Scientist: How does a nanobody grip a helical surface that mixes acidic side chains with a few leucines and a tyrosine? That is the problem posed by this bacterial DUF86 domain-containing protein.

Target: MSESRIKIEKILQSIEDIEYILDTFNMKLTQAIEDKVVKPAIRMHLVKIAEQFAKLKEENAFKILENFSDQDLRGISAVRNYIAHDYDSVDDHIIEDTIRDDLPRIKHRAEELLKQQF

Starting nanobody: QVQLVESGGGLVQAGGSLTLSCVASGRSLSDYTMGWFRQAPGKEREFVAAISRITGTTNYADSVKGRFTISRDDAKNTVYLQMNSLKPEETAVYYCAASRYFIVYPGERAYAYWGQGTQVTVSS

Predicted complex (target, then binder):
Amino acid sequence: MSESRIKIEKILQSIEDIEYILDTFNMKLTQAIEDKVVKPAIRMHLVKIAEQFAKLKEENAFKILENFSDQDLRGISAVRNYIAHDYDSVDDHIIEDTIRDDLPRIKHRAEELLKQQF
Amino acid sequence: QVQLVESGGGLVQAGGSLTLSCVASGRSLSDYTMGWFRQAPGKEREFVAAISRITGTTNYADSVKGRFTISRDDAKNTVYLQMNSLKPEETAVYYCAASRYFIVYPGERAYAYWGQGTQVTVSS
Repeated sequence: MSESRIKIEKILQSIEDIEYILDTFNMKLTQAIEDKVVKPAIRMHLVKIAEQFAKLKEENAFKILENFSDQDLRGISAVRNYIAHDYDSVDDHIIEDTIRDDLPRIKHRAEELLKQQF
Repeated sequence: QVQLVESGGGLVQAGGSLTLSCVASGRSLSDYTMGWFRQAPGKEREFVAAISRITGTTNYADSVKGRFTISRDDAKNTVYLQMNSLKPEETAVYYCAASRYFIVYPGERAYAYWGQGTQVTVSS
């Protein structure tokens, strides 16, 4: 199994872990991002996703990375920076938008990569 | 909707082997992660094994690792559970389940579709 394949699988795993958490607790996303138990888990998975993309960039895995839009890659990096710097904004719409809008696109592209290139 | 039908259950002596099959209809199994769960009398349903829809990655309950093998044949729309070295405490109704997730989750909440079950009885 290639190193790039493993990183794509980890991205997909973390996206689905967020979905699984939301389904399991039957929470709306707006509740989940503020919940004392669920919030840290969701944020950790977002950081894990961003870290895998950062590793792909460090490895110059451009053939893999070109399957993802620049907008989505910038969005996941921005949300990691938001989380890492503990910007004390009470407006978590960046996290919410990433999960609601960006992750479904990233998930679809990751699934297609695993089917086609690996 | 996918329909799942298990078969291959029955009576087997302790230490013996049995192969369960689960045939899907209505939809292709290639789009589903497949799992096996079991429910012994008086107990809650528990995870046994699962196999990923894309990569064939597997997950097993600790109690069955090394003895049970899950496999899939998407061309036949069938998933299998090979059970070796069976123990009396593995007497249960075995259920086939399907999930839309790529991840081979051990929790039954990840699985949206379920078969009716097949009885496995392991005698001493």

Colleague: Burying charged groups costs water contacts, so the binder must offer partners in return. Every structure and binding effect here is a computational prediction, not a measurement. Numbering runs sequentially along each chain, without an antibody scheme. Each variant is compared with the reference, the best design so far.

Scientist: Take Arg100→Asp + Phe102→Leu + Tyr105→Arg, in the binder's CDR3. Arg100 grazes the target's Glu16, Phe102 lies against Glu9, Leu12 and Leu114, and Tyr105 hydrogen-bonds to Glu16 and Asp17 while resting on Tyr20. Does predicted affinity stay intact?

Colleague: No, it drops, and no reliable pose emerges. Adding an acid near Glu16 and removing two aromatic rings could each hurt, but their effects can't be separated.

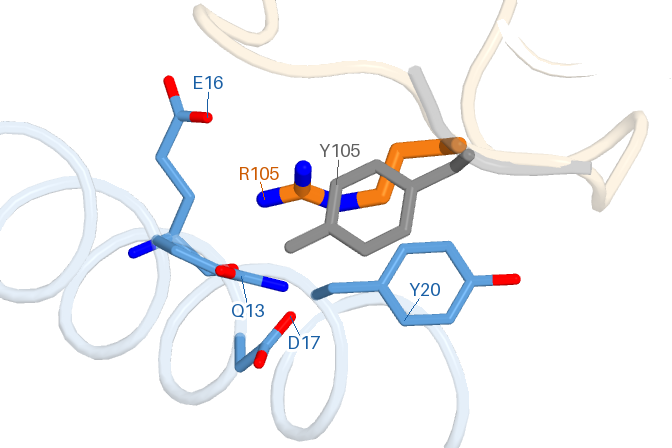
Tyr105→Arg, overlaid on the earlier pose near Gln13, Glu16, Asp17 and Tyr20, with the old side chain gray, the new one orange and target residues blue. Here and below, any dashes link polar atoms that lie close in one sampled model; the text follows the consensus of the predictions, so the two can differ.

Scientist: In CDR2, Ile54 sits against the target's Glu111 and Leu114. Does Ile54→Val reduce predicted affinity?

Colleague: Yes, and the binder's placement becomes uncertain. Valine is one carbon shorter, so it may cover that patch less well.

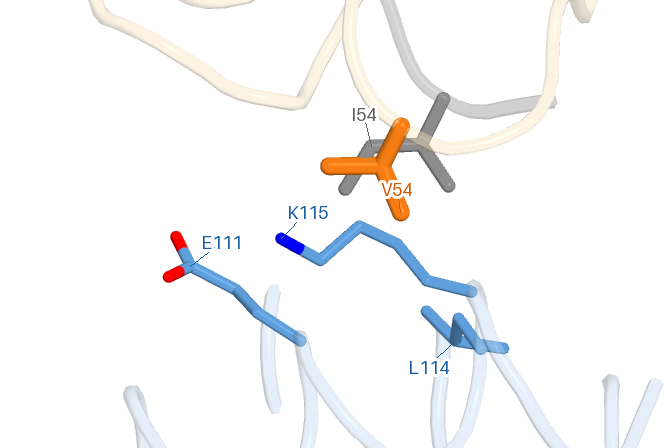
Ile54→Val beside the target's Glu111, Leu114 and Lys115.

Scientist: Consider Thr57→Ser + Arg100→Lys + Val104→Thr. Only Arg100 touches the target, lightly, at Glu16. Would this variant outcompete the reference?

Colleague: Plausibly yes, by the prediction, so it becomes the reference. Lys100 brushes Glu16 and Asp23, while Ser57 and Thr104 make no lasting contact. The binder's Arg53 also no longer sits near the like-charged Lys115. That may ease repulsion, but no single substitution can take the credit.

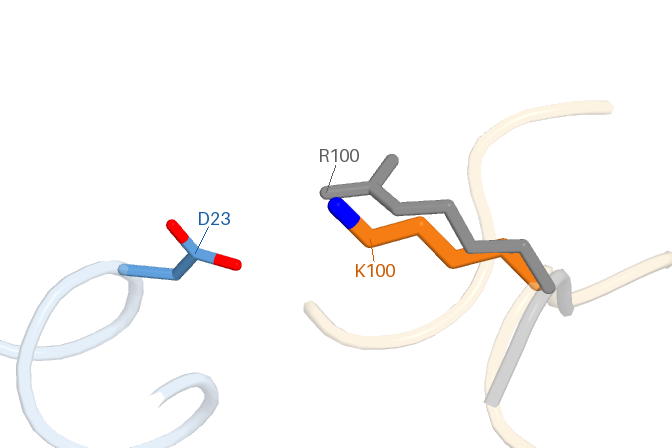
Arg100→Lys with the target's Asp23.

Scientist: Tyr101 in CDR3 rests on the target's Glu16 and Tyr20 and hydrogen-bonds to Asp23. After Tyr101→Ile, is the binder expected to attach better?

Colleague: No, far less well, with no dependable pose. Isoleucine has neither the broad ring nor the hydroxyl, and probably can't replace either interaction.

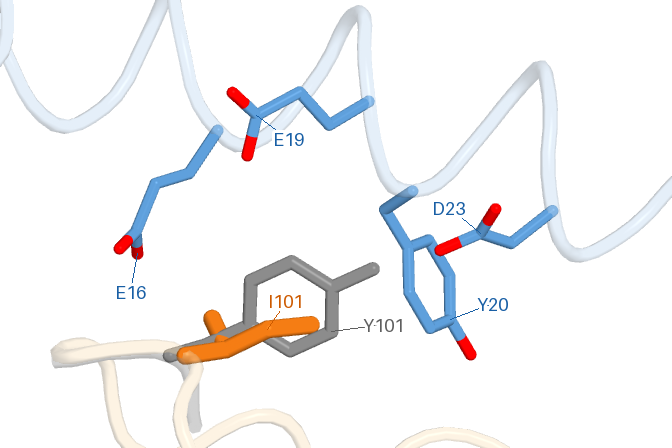
Tyr101→Ile, overlaid on the earlier pose, with the target's Glu16, Glu19, Tyr20 and Asp23.

Scientist: Now Phe102→Lys + Gly107→Asn + Ala110→Tyr. Phe102 currently contacts the target's Leu12, Gln13 and Glu16, Gly107 has no steady partner, and Ala110 meets Tyr20. Is the modelled association less stable?

Colleague: Yes, much less, and the pose is unresolved. A charge against Leu12 or crowding at Tyr20 might be responsible, as might losing glycine's flexibility.

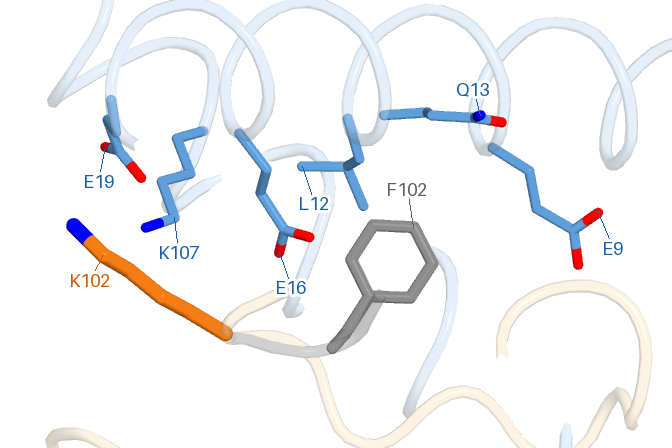
Phe102→Lys among the target's Glu9, Leu12, Gln13 and Glu16.

Scientist: Tyr105 hydrogen-bonds to the target's Asp17 and leans on Tyr20. Does Tyr105→Trp preserve predicted affinity?

Colleague: No, it falls, and no convincing pose remains. Tryptophan is aromatic too, but it is bulkier and places its hydrogen-bond donor differently, which presumably suits Asp17 less.

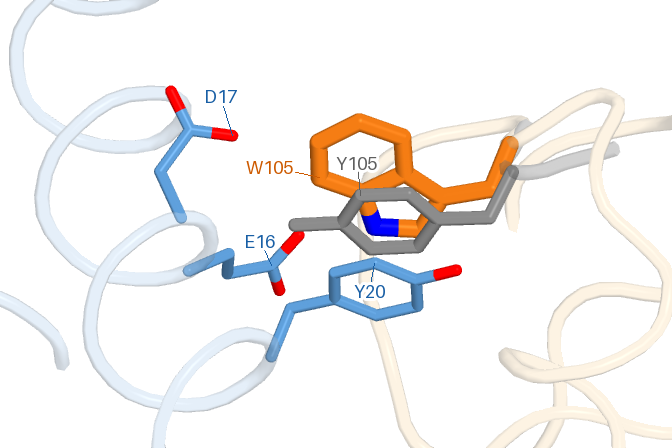
Tyr105→Trp near the target's Glu16, Asp17 and Tyr20.

Scientist: Phe102 lies on the target's Leu12, Gln13 and Glu16, with a backbone hydrogen bond to Glu16. Does Phe102→Tyr lower predicted affinity?

Colleague: No, it raises it greatly, giving a new reference. Tyr102 keeps the backbone bond, packs against Leu12 and Leu114, and hydrogen-bonds to Glu9. The added hydroxyl apparently reaches an acid bordering the leucines while the ring still covers them.

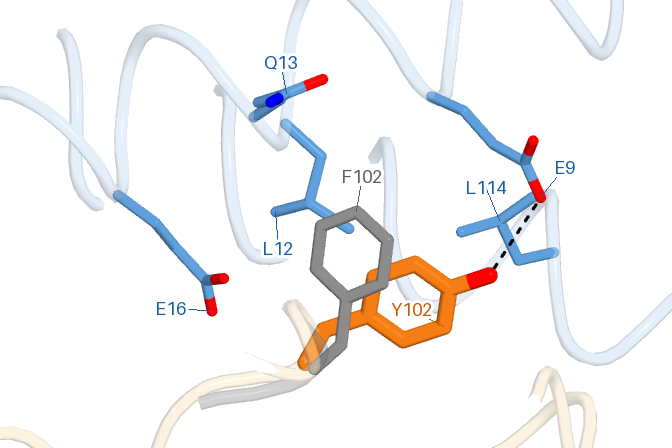
Phe102→Tyr with the target's Glu9, Leu12, Gln13, Glu16 and Leu114.

Scientist: Ala112 in CDR3 has no steady contact with the target. Would Ala112→Asp outcompete the reference?

Colleague: No, it is predicted to lose. Asp112 makes no lasting contact either, but Arg53 loses a salt bridge to the target's Glu16 and its proximity to Lys107, and Tyr102 leaves Leu114. Any effect seems indirect, perhaps through loop shape.

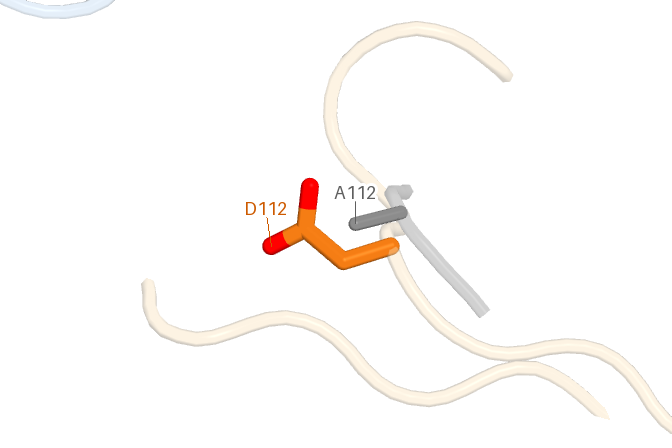
Ala112→Asp, with no target residue close enough to be drawn.

Scientist: Tyr105 bonds to the target's backbone at Glu16 and Asp17 and to the Asp17 side chain, and touches Tyr20. With Tyr105→Asn, does the modelled binder attach better?

Colleague: No, much less well. Asn105 holds no steady contact, and the binder's Ala110 comes off Tyr20. Asparagine can hydrogen-bond, but probably lacks the reach and the flat surface needed here.

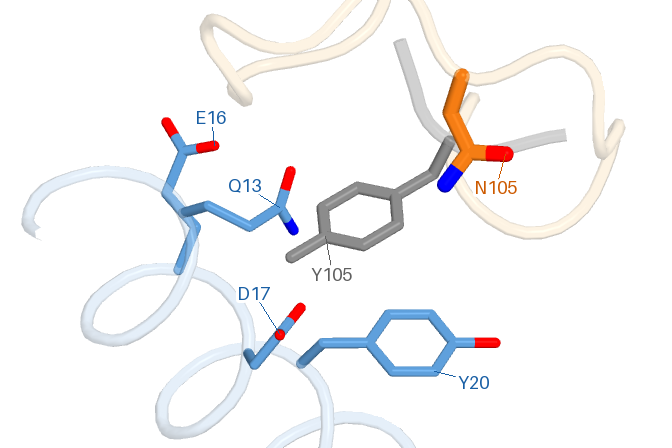
Tyr105→Asn with the target's Gln13, Glu16, Asp17 and Tyr20.

Scientist: What about Ile54→Arg + Ile103→Leu + Tyr105→Phe? Ile54 covers the target's Glu111, Leu114 and Lys115. Ile103 touches Gln13 and bonds through its backbone to Glu16, and Tyr105 engages Glu16, Asp17 and Tyr20. Is the predicted association destabilized?

Colleague: Yes, severely, leaving no trustworthy pose. Phenylalanine lacks the hydroxyl for Asp17, and arginine could be repelled by Lys115, though neither explanation is tested alone.

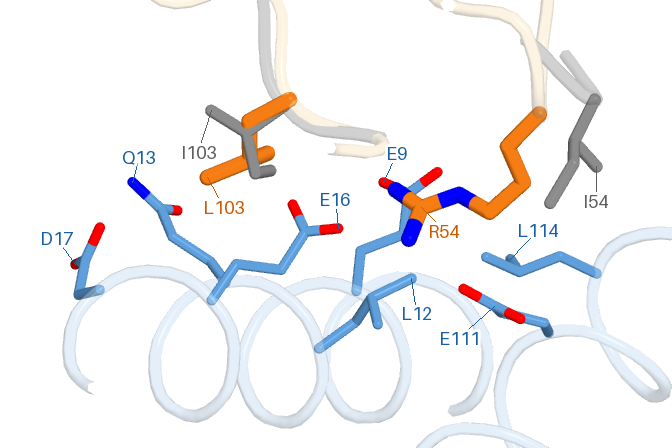
Ile54→Arg + Ile103→Leu, overlaid on the earlier pose, with target residues including Gln13, Glu16, Glu111 and Leu114.

Scientist: Arg53 in CDR2 forms salt bridges with the target's Glu16 and Glu111, close to Lys107, and Ile103 contacts Gln13 and Glu16. Does predicted affinity survive Arg53→Phe + Ile103→Tyr?

Colleague: No, it drops sharply. Tyr103 keeps both of isoleucine's contacts, whereas Phe53 finds no stable partner. The lost salt bridges are therefore the likelier cause.

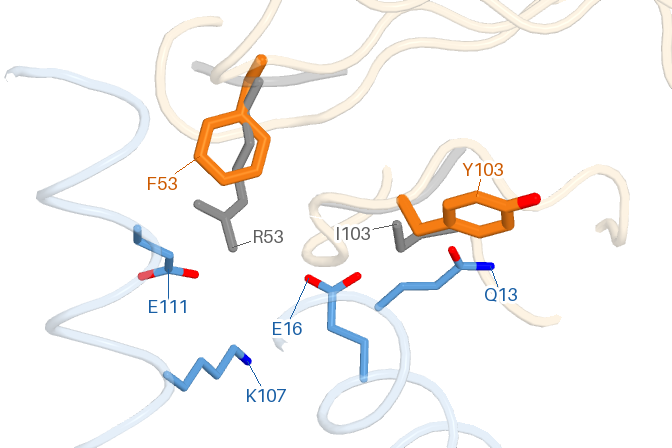
Arg53→Phe + Ile103→Tyr with the target's Gln13, Glu16, Lys107 and Glu111.

Scientist: Does Tyr105→Pro, replacing the residue that meets the target's Glu16, Asp17 and Tyr20, reduce predicted affinity?

Colleague: Yes, greatly, and the binder has no well-defined position. Proline removes the aromatic ring and hydroxyl, and may also distort the loop.

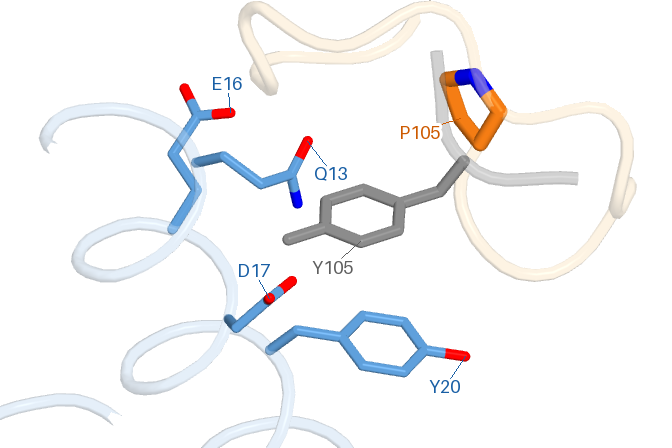
Tyr105→Pro near the target's Gln13, Glu16, Asp17 and Tyr20.

Scientist: Arg109 in CDR3 hydrogen-bonds to the backbone of the target's Thr24. Would Arg109→His outcompete the reference?

Colleague: Plausibly not; they look evenly matched in the prediction, so Arg109 stays. His109 has no persistent contact, which suggests this peripheral bond contributes little.

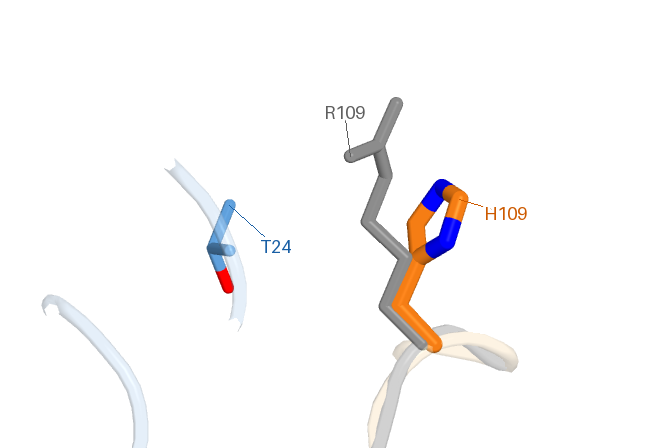
Arg109→His with the target's Thr24.

Scientist: Ile54 lies against the target's Glu111, Leu114 and Lys115, and Ile103 against Gln13. After Ile54→Thr + Ile103→Val, is attachment predicted to improve?

Colleague: No, it weakens. Thr54 keeps Leu114 and Lys115 but loses Glu111, while Val103 retains the backbone bond and touches both Gln13 and Glu16. Together with the valine result at 54, that suggests shorter side chains fit there less well.

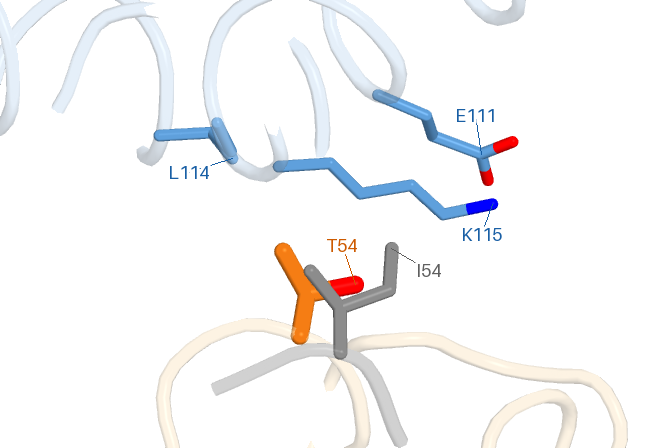
Ile54→Thr with the target's Glu111, Leu114 and Lys115.

Scientist: Take Ile103→Lys + Ala112→Asp. Ile103 has its contacts with the target's Gln13 and Glu16, and Ala112 has none that last. Does the modelled association become less stable?

Colleague: No, more stable, and both substitutions enter the reference. Lys103 keeps those contacts and adds a salt bridge to Asp17. The binder's Tyr102 gains packing on Glu9 and Gln13, and Arg109 on Thr24. Asp112 still has no steady partner and was unfavorable alone, so lysine probably drives the gain, although it isn't tested by itself.

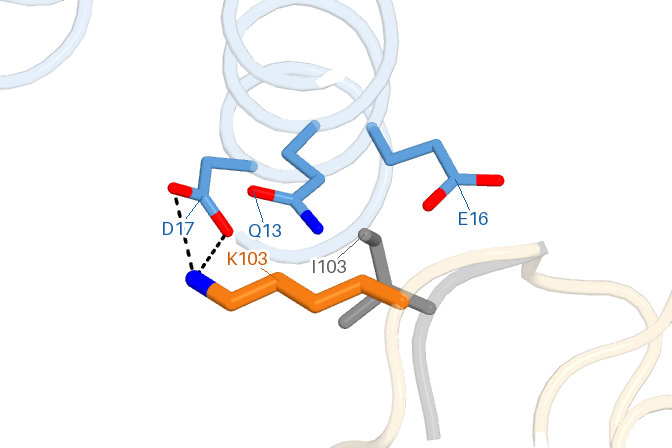
Ile103→Lys with the target's Gln13, Glu16 and Asp17.

Scientist: Arg53 pairs with the target's Glu16 and Glu111, and Lys103 with Asp17. Does Arg53→Lys + Lys103→Arg leave predicted affinity intact?

Colleague: No, it declines. Arg103 reproduces lysine's contacts, but Lys53 reaches only Glu111. Elsewhere the binder's Thr55 loses Leu114, Tyr102 loses Gln13, and Arg109 no longer packs on Thr24. Arginine's broad guanidinium group may be what lets position 53 span two acids.

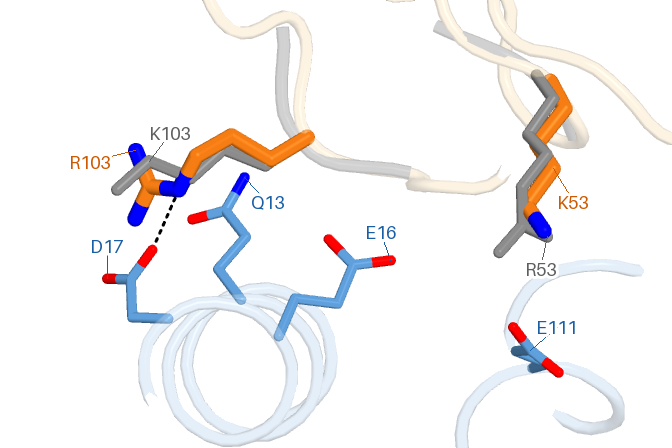
Arg53→Lys + Lys103→Arg with the target's Gln13, Glu16, Asp17 and Glu111.

Scientist: Tyr102 hydrogen-bonds to the target's Glu9 and Glu16 and packs against Leu12, Gln13 and Leu114. Does Tyr102→Arg reduce predicted affinity?

Colleague: Yes, drastically, with no credible pose. Arginine could in principle pair with Glu9, but a flexible, charged chain is probably a poor cover for two leucines.

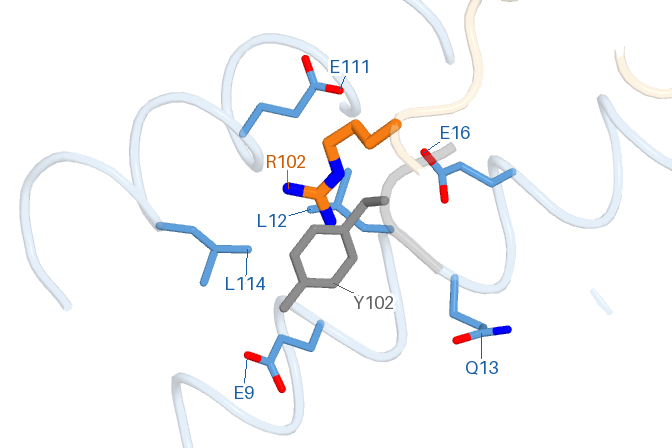
Tyr102→Arg among the target's Glu9, Leu12, Gln13, Glu16, Glu111 and Leu114.

Scientist: Which design comes out best overall?

Colleague: The one carrying Thr57→Ser + Arg100→Lys + Phe102→Tyr + Ile103→Lys + Val104→Thr + Ala112→Asp. It is predicted to bind far better than the start, with a confidently modelled interface.

Final nanobody: QVQLVESGGGLVQAGGSLTLSCVASGRSLSDYTMGWFRQAPGKEREFVAAISRITGSTNYADSVKGRFTISRDDAKNTVYLQMNSLKPEETAVYYCAASKYYKTYPGERAYDYWGQGTQVTVSS

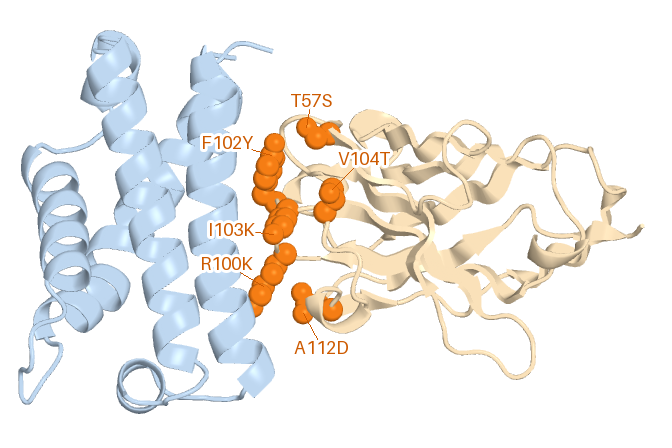
The whole final complex, with the target pale blue, the binder pale orange and side chains that differ from the start as orange spheres.

Scientist: So what does this target want from a binder?

Colleague: The predictions favor three CDR3 tyrosines, each combining packing with hydrogen bonding to an acid. Tyr101 joins the target's Tyr20 and Asp23, Tyr102 covers Leu12 and Leu114 while reaching Glu9, and Tyr105 joins Tyr20 and Asp17.

They also favor positive charges placed beside acids: Arg53 between Glu16 and Glu111, Lys103 at Asp17, and, less certainly, Lys100, which pairs with Asp23 in the final design. Position 54 seems to need isoleucine's full nonpolar bulk against Leu114, whereas 109 tolerates histidine.

They argue against replacing Tyr101 or Tyr105, shortening Ile54, giving up Arg53's paired salt bridges, or putting a charge at 102, even on so acidic a surface.